The target is a DUF5655 domain-containing protein from Nocardioides.

Target sequence: MTGSVDEFFDGDPTARQIHDRLVGEFTAVEGVVVHVSRSQVAYRLGRTFAIEWRPGRYLRSEVPLVLSLPLRQRLESTRFKQVVQVARGTWMHHLELRSAAEVDDEVRRWIRLARGQAQEPRT

Starting nanobody, numbered sequentially along the chain: QVQLQESGGGLVQPGGSLRLSCAASGSISSLDLMGWYRQPPGKQREWVATIFKSGTLVYADSVKGRFAISRDNAKNTVYLQMNDLKPEDTAVYYCNALKNGRVSWGQGTQVTVSS

In silico complex, binder last:
């Protein structure tokens, strides 16, 4: 069953508040495609540049929301719970977000970086 | 895809007000969200406000308390009421909408705040 972004966050007001602080960055440019599944909301510009998911649906976790950002480089920040190379030239950065206040300028800069890289031609 | 057309831009003095409109080619009640963005001269497009299908409203910190997003489903139109305008609000304002996983954009309307 595919649903709307609103339905994905139903019943989790903390995750919703965090998402509300993020969504303007995800949809700020032409050509963004949003795919809502049971497990995640994915944002694409040809390539996926951001993924939102709720670990409490699948794990014993109190983390309301994880933001996952694929980037062509590994970022050095202690804020990432995990950084995994998922393909040659692609590093997935998993950021746990527990409150809307954690969505700050640094997080917004990371989203803009991932979004910009998704628009770059492959070489 | 939804076609969108902005209107209501213009020249206004600091402290003034404008109301922007974004008319949609179809029903807006089925859209996941609609939003307003702006591109100041020489800068990247930045987010201003979003209205979700649920009616939830979200604003950028720079406009909170001065701008209000709203919609009229019967007219298939979203509005941006802009009050207490400042020179830094000068930009081309764009609306967008999300439907069926795709984001559609209008062509933009110029707002200039200048004495």
């Amino acid at each position: 069953m595919t649903g709307s972004v609103d339905e994905f966050f139903d019943g989790d007001p903390t995750a919703r508040q965090i998402h509300d602080r993020l969504v303007g960055e995800f949809t700020a440019v032409e050509g963004v495609v949003v795919h809502v599944s049971r497990s995640q909301v994915a944002y694409r510009l040809g390539r996926t540049f951001a993924i939102e998911w709720r670990p409490g649906r699948y794990l014993r976790s109190e983390v309301p929301l994880v933001l996952s950002l694929p980037l062509r480089q590994r970022l050095e920040s202690t804020r990432f719970k995990q950084v995994v190379q998922v393909a040659r030239g692609t590093w997935m950065h998993h950021l746990e977000l527990r409150s809307a206040a954690e969505v700050d300028d640094e997080v917004r800069r990371w989203i803009r970086l991932a979004r910009g890289q998704a628009q770059e031609p492959r070489t | 895809q939804v076609q969108l057309q902005e209107s209501g831009g213009g020249l206004v003095q600091p402290g003034g007000s404008l109301r922007l409109s974004c008319a949609a080619s179809g029903s807006i009640s089925s859209l996941d969200l609609m939003g307003w963005y702006r591109q100041p001269p020489g800068k990247q497009r930045e987010w201003v406000a979003t209205i979700f299908k649920s009616g939830t409203l979200v604003y950028a910190d720079s406009v909170k308390g001065r701008f209000a997003i709203s919609r009229d489903n019967a007219k298939n139109t979203v509005y941006l009421q802009m009050n207490d305008l400042k020179p830094e609000d000068t930009a081309v304002y764009y609306c967008n909408a999300l439907k069926n996983g795709r984001v559609s954009w209008g062509q933009g309307t110029q707002v200039t705040v200048s004495s």

All structures and binding changes here are computed predictions, not experimental observations.

Problem. The binder's D32, in CDR1, grazes target S4. Does D32E sacrifice predicted binding strength?

Solution. No, predicted strength improves greatly, and this variant becomes the current lead. E32 rests against target V5 and hydrogen-bonds to its backbone, probably because the extra methylene extends its reach. Binder L33 also settles against target V23, while binder S54 loses a backbone hydrogen bond to target D6.

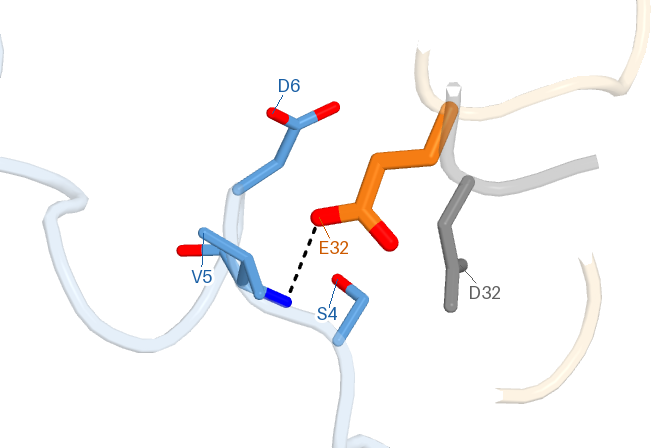
D32E near target S4, V5 and D6, with the old side chain gray, the new one orange and target residues blue. Only one of the repeated predictions is pictured each time, with dashes for its possible hydrogen bonds; the description keeps to bonds found in a majority of the models.

Problem. In CDR3, G101 shares a backbone hydrogen bond with target V34, and R102 brushes target V32 and V33. Tell me if G101F+R102M compromises predicted binding.

Solution. Yes, severely, and no reliable bound structure emerges. Losing glycine's flexibility may disrupt the backbone pairing, though either change could be responsible.

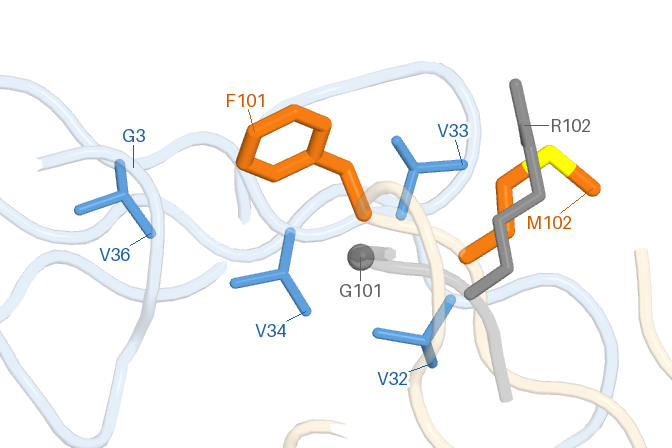
G101F+R102M near target V32, V33 and V34.

Problem. V58, in CDR2, lightly contacts target D20 and R21. Predict the direction in which V58A shifts affinity.

Solution. Downward; predicted affinity drops sharply. A58 keeps only a faint contact with D20, although binder Y37 gains a hydrogen bond to the backbone of target T27. Valine's branched side chain probably covers this helix surface better than a lone methyl.

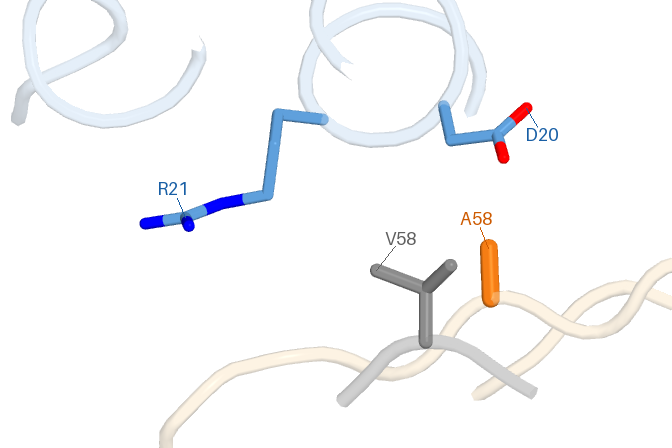
V58A near target D20 and R21.

Problem. Binder E32 lies against target V5 and bonds to its backbone. Is it correct to say that the E32G variant outperforms the current lead in modelled binding?

Solution. Incorrect; it is predicted to underperform. G32 merely skims target D6, and binder L33 leaves target V23. Binder F52 gains contact with target H19 and S54 regains its bond to D6, but these apparently cannot replace glutamate's reach.

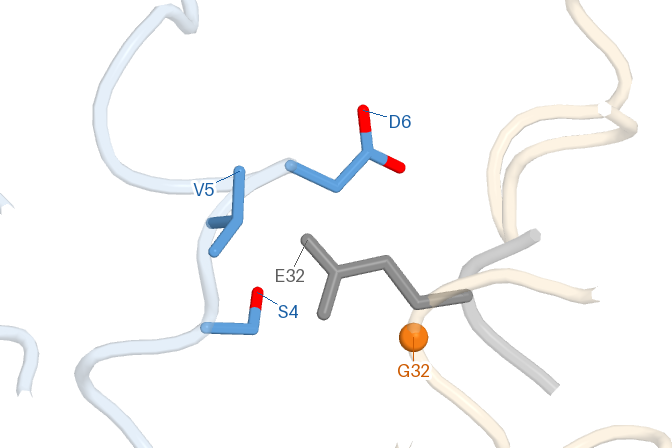
E32G near target S4, V5 and D6.

Problem. Neither S30 in CDR1 nor S54 in CDR2 holds a steady target contact. Say whether S30N+S54D hurts or helps predicted binding.

Solution. It helps in the prediction, and both changes enter the current lead. D54 forms a salt bridge with target R16, and the backbone of binder Y59 gains a hydrogen bond to target R21. N30 makes no lasting contact, so charge pairing is the likelier explanation, though neither change is tested alone.

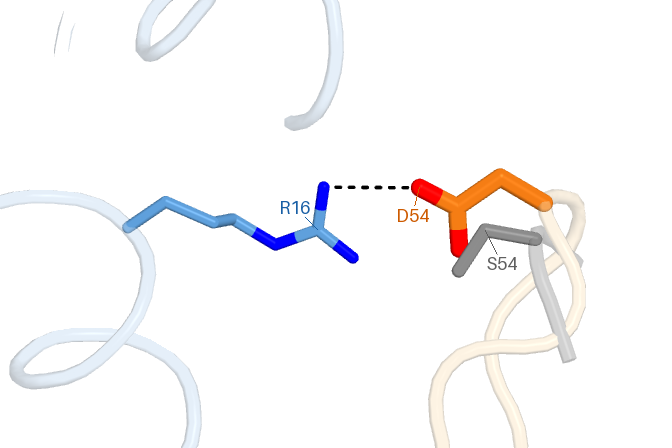
S54D near target R16.

Problem. In CDR3, L98 rests on target V34 and V103 on target T27. Does L98Y+V103T sacrifice predicted binding strength?

Solution. Yes, much predicted strength is sacrificed, and the binder's placement becomes uncertain. Both changes bring hydroxyls to contacts made by aliphatic side chains, and tyrosine adds bulk; either could spoil the fit.

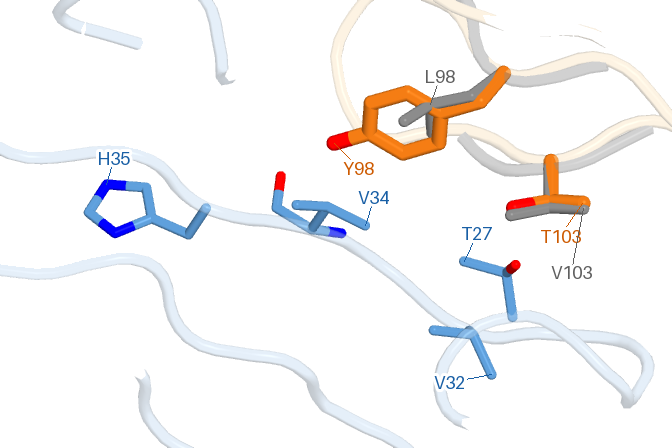
L98Y+V103T overlaid on the current lead's pose, near target T27 and V34.

Problem. Binder V58 leans on target D20, while R102 grazes target V32 and V33. Tell me if V58T+R102I compromises predicted binding.

Solution. Yes, predicted binding is badly compromised. T58 still meets D20 and I102 brushes V33, but binder Y59 loses its bond to target R21. Such modest differences do not fully explain the drop or show which change causes it.

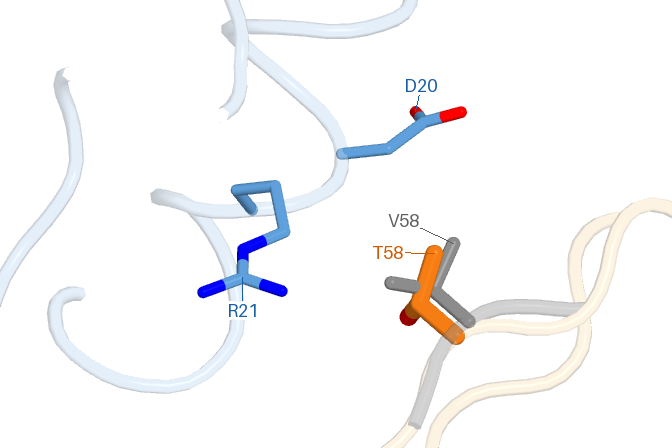
V58T near target D20 and R21.

Problem. The current lead retains V58 against target D20 and R102 beside target V32 and V33. Predict the direction in which V58Y+R102S shifts affinity.

Solution. Downward; expected affinity falls steeply, with no dependable docking arrangement. Tyrosine may be too large for valine's place, but the loss of arginine could matter as much.

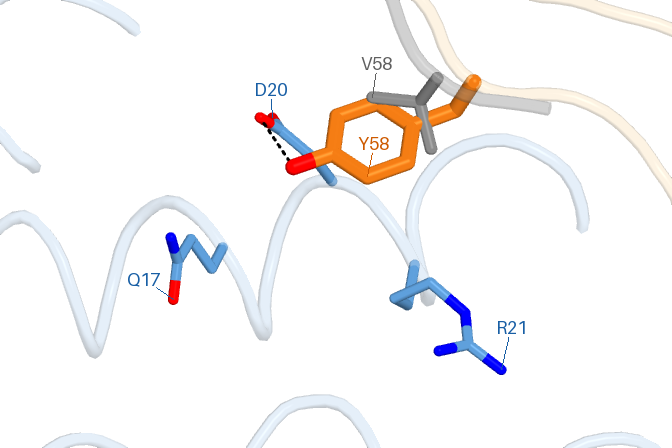
V58Y near target Q17, D20 and R21.

Problem. T56, in CDR2, skims target R16 and D20, and R102 skims target V32 and V33. Is it correct to say that T56Y+R102W outperforms the current lead in modelled binding?

Solution. Incorrect; it is predicted to underperform badly, and its position on the target is unresolved. Either large aromatic ring might crowd the edge of the interface.

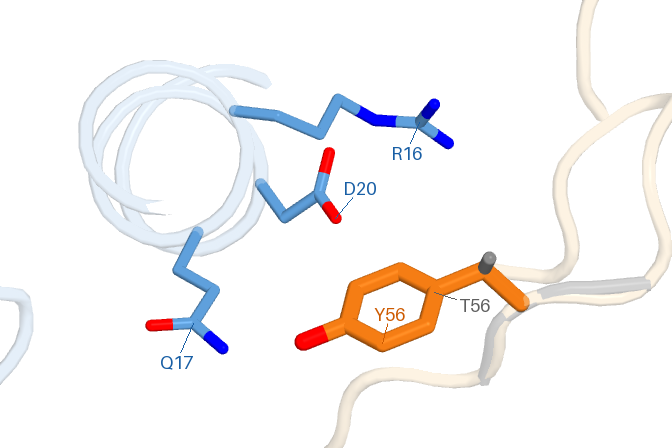
T56Y overlaid on the current lead's pose, near target R16, Q17 and D20.

Problem. Binder Y59 bonds through its backbone to target R21, while N100 in CDR3 has no stable contact. Say whether Y59H+N100F hurts or helps predicted binding.

Solution. It hurts in the prediction. H59 only brushes R21, and F100 only brushes target M1. Tyrosine may help position its own backbone for the bond, but exposing a hydrophobic phenylalanine could also carry a cost.

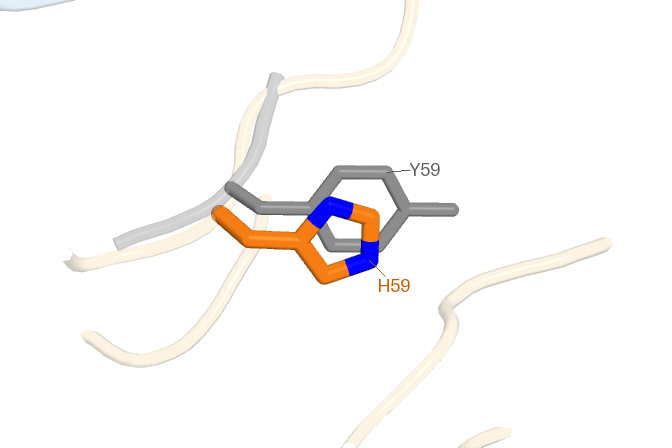
Y59H, with no target residue close enough to draw.

Problem. F52, in CDR2, sits against target D20 and V23. Does F52Y sacrifice predicted binding strength?

Solution. Yes, predicted strength falls greatly. Y52 contacts target R16, H19 and D20 and hydrogen-bonds to the latter two, while binder Y37, D54 and V103 gain hydrogen bonds too. However, both the ring and binder L33 lose contact with target V23, and binder Y59 releases target R21. The hydroxyl seems to trade valuable hydrophobic packing for polar bonds that must compete with water.

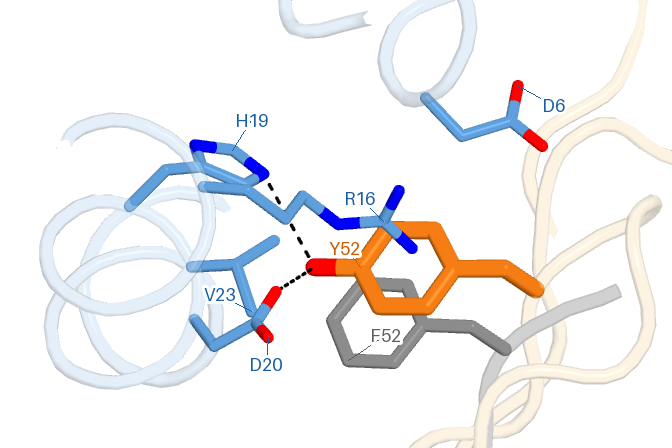
F52Y near target R16, H19, D20 and V23.

Problem. L33, in CDR1, nestles against target V23, and N100 has no steady partner. Tell me if L33M+N100F compromises predicted binding.

Solution. Yes, predicted binding is compromised. M33 reaches both V23 and target T27, while F100 finds no lasting contact. Methionine's flexibility or the exposed ring could be responsible; both variants carrying N100F lose ground.

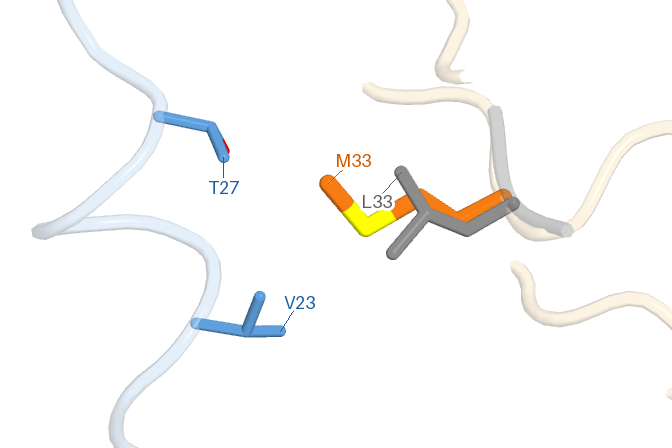
L33M near target V23 and T27.

Problem. Binder R102 grazes target V32 and V33, and V103 presses on target T27. Predict the direction in which R102K+V103N shifts affinity.

Solution. Downward; predicted affinity drops sharply, and the complex cannot be modelled reliably. Keeping a positive charge at 102 is not enough here. Asparagine, like threonine earlier, may be too polar at 103, though neither is tested alone.

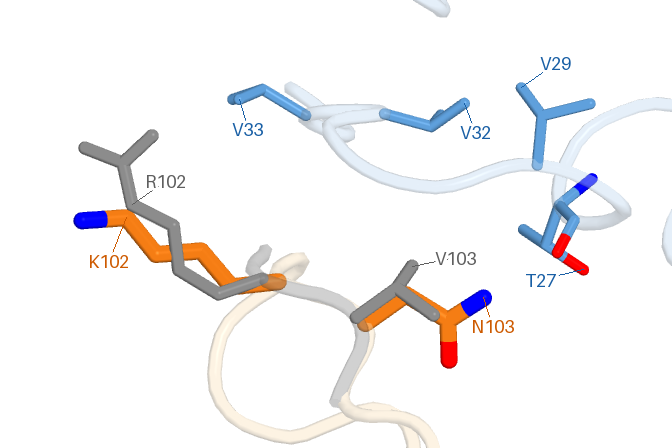
R102K+V103N overlaid on the current lead's pose, near target T27, V32 and V33.

Problem. Binder L98 lies against target V34. Is it correct to say that L98E outperforms the current lead in modelled binding?

Solution. Incorrect; it is predicted to do far worse, without a trustworthy bound structure. A carboxylate facing valine would probably shed water without finding a compensating partner.

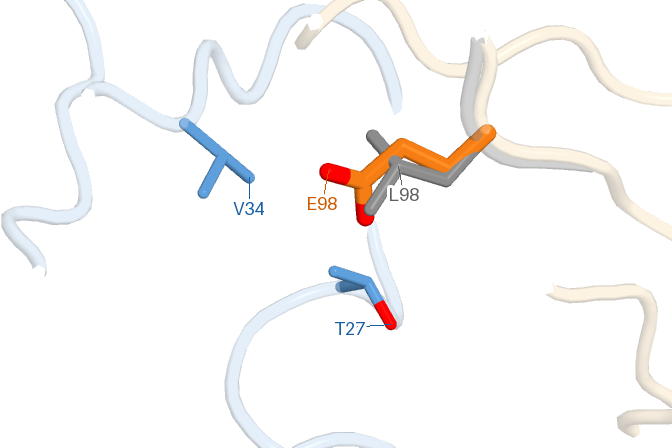
L98E overlaid on the current lead's pose, near target T27 and V34.

Problem. Binder D54 pairs with target R16, and L98 covers target V34. Say whether D54T+L98F hurts or helps predicted binding.

Solution. It hurts predicted binding greatly. T54 loses the salt bridge. F98 still meets V34, but binder G101 loses its backbone bond to that residue. The missing charge and a ring that displaces CDR3 are both plausible causes.

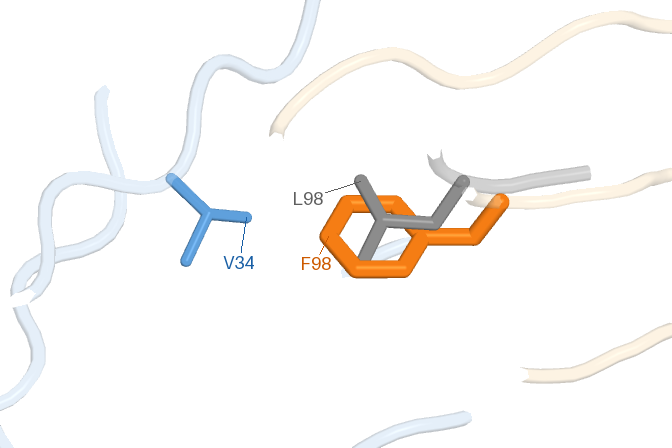
L98F near target V34.

Problem. Binder M34 has no steady target contact, and K53 in CDR2 brushes target D6. Does M34T+K53R sacrifice predicted binding strength?

Solution. No, predicted strength improves, and the current lead takes both changes. T34 stays out of steady contact, while R53 lightly touches target S4 and D6. Arginine may suit the acidic D6, or threonine may adjust the binder's fold, but the contacts leave the gain unexplained.

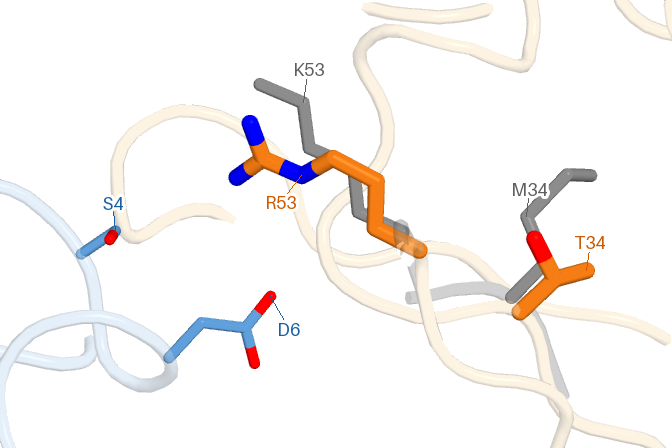
M34T+K53R near target S4 and D6.

Problem. Binder R53 skims target S4 and D6, and R102 skims target V32 and V33. Tell me if R53L+R102S compromises predicted binding.

Solution. Yes, predicted binding suffers heavily. L53 grazes only D6 and S102 only V32. Target R21 loses both its hydrogen bond to binder Y59 and a salt bridge with binder D61. Removing two positive charges may weaken attraction to this region's acidic residues, though their separate effects are unknown.

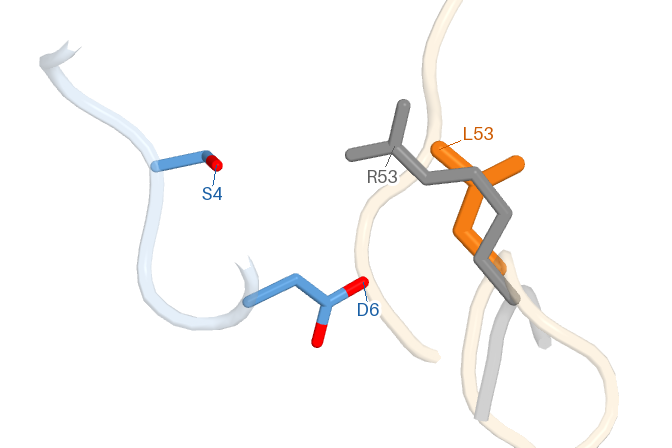
R53L near target S4 and D6.

Problem. Binder Y59 bonds through its backbone to target R21, and N96 in CDR3 bonds to the backbone of target T27. Predict the direction in which Y59F+N96D shifts affinity.

Solution. Downward; expected affinity falls steeply, and the binding arrangement is uncertain. Aspartate cannot replace asparagine as a donor to a backbone carbonyl, a likely cause, although losing the tyrosine hydroxyl may contribute.

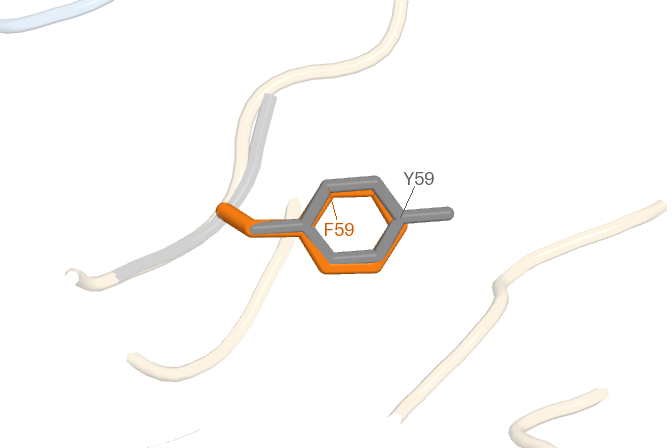
Y59F overlaid on the current lead's pose, with no target residue close enough to draw.

The best design carries S30N+D32E+M34T+K53R+S54D and is predicted to bind far better than the start, with a confidently modelled interface.

Final sequence: QVQLQESGGGLVQPGGSLRLSCAASGSISNLELTGWYRQPPGKQREWVATIFRDGTLVYADSVKGRFAISRDNAKNTVYLQMNDLKPEDTAVYYCNALKNGRVSWGQGTQVTVSS

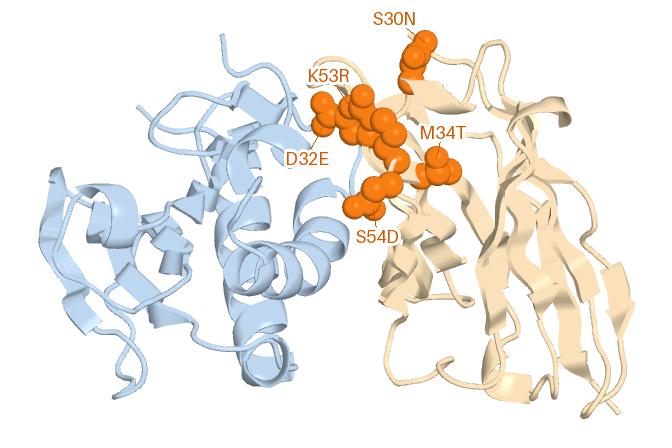
The final complex, with the target pale blue, the binder pale orange and side chains differing from the start as orange spheres.

The predictions favor close, largely nonpolar packing along the target's helix, with charge pairs at its edges. Binder L33 and F52 cover target V23, F52 and V58 meet D20, and framework residues Y37 and W47 lie over G24, with Y37 also hydrogen-bonding there and to T27. Acidic binder D54 and D61 pair with target R16 and R21. Binder position 32 favors glutamate's length, which in the final model reaches target S4, and R53 accompanies a gain beside target D6.

Along the neighboring loop and strand, the predictions favor aliphatic L98 against target V34, glycine at 101 for backbone pairing, V103 and the donor N96 at target T27, and W105 across target A28 to E30. R102 is worth keeping despite its light contacts: every variant replacing it fares far worse, though always with a second change.

The clearest things to avoid are a hydroxyl on the ring at binder 52, a smaller side chain at 58, glycine at 32 and a negative charge at 98. Extra hydrogen bonds appear to be a poor trade when they cost the packing on target V23.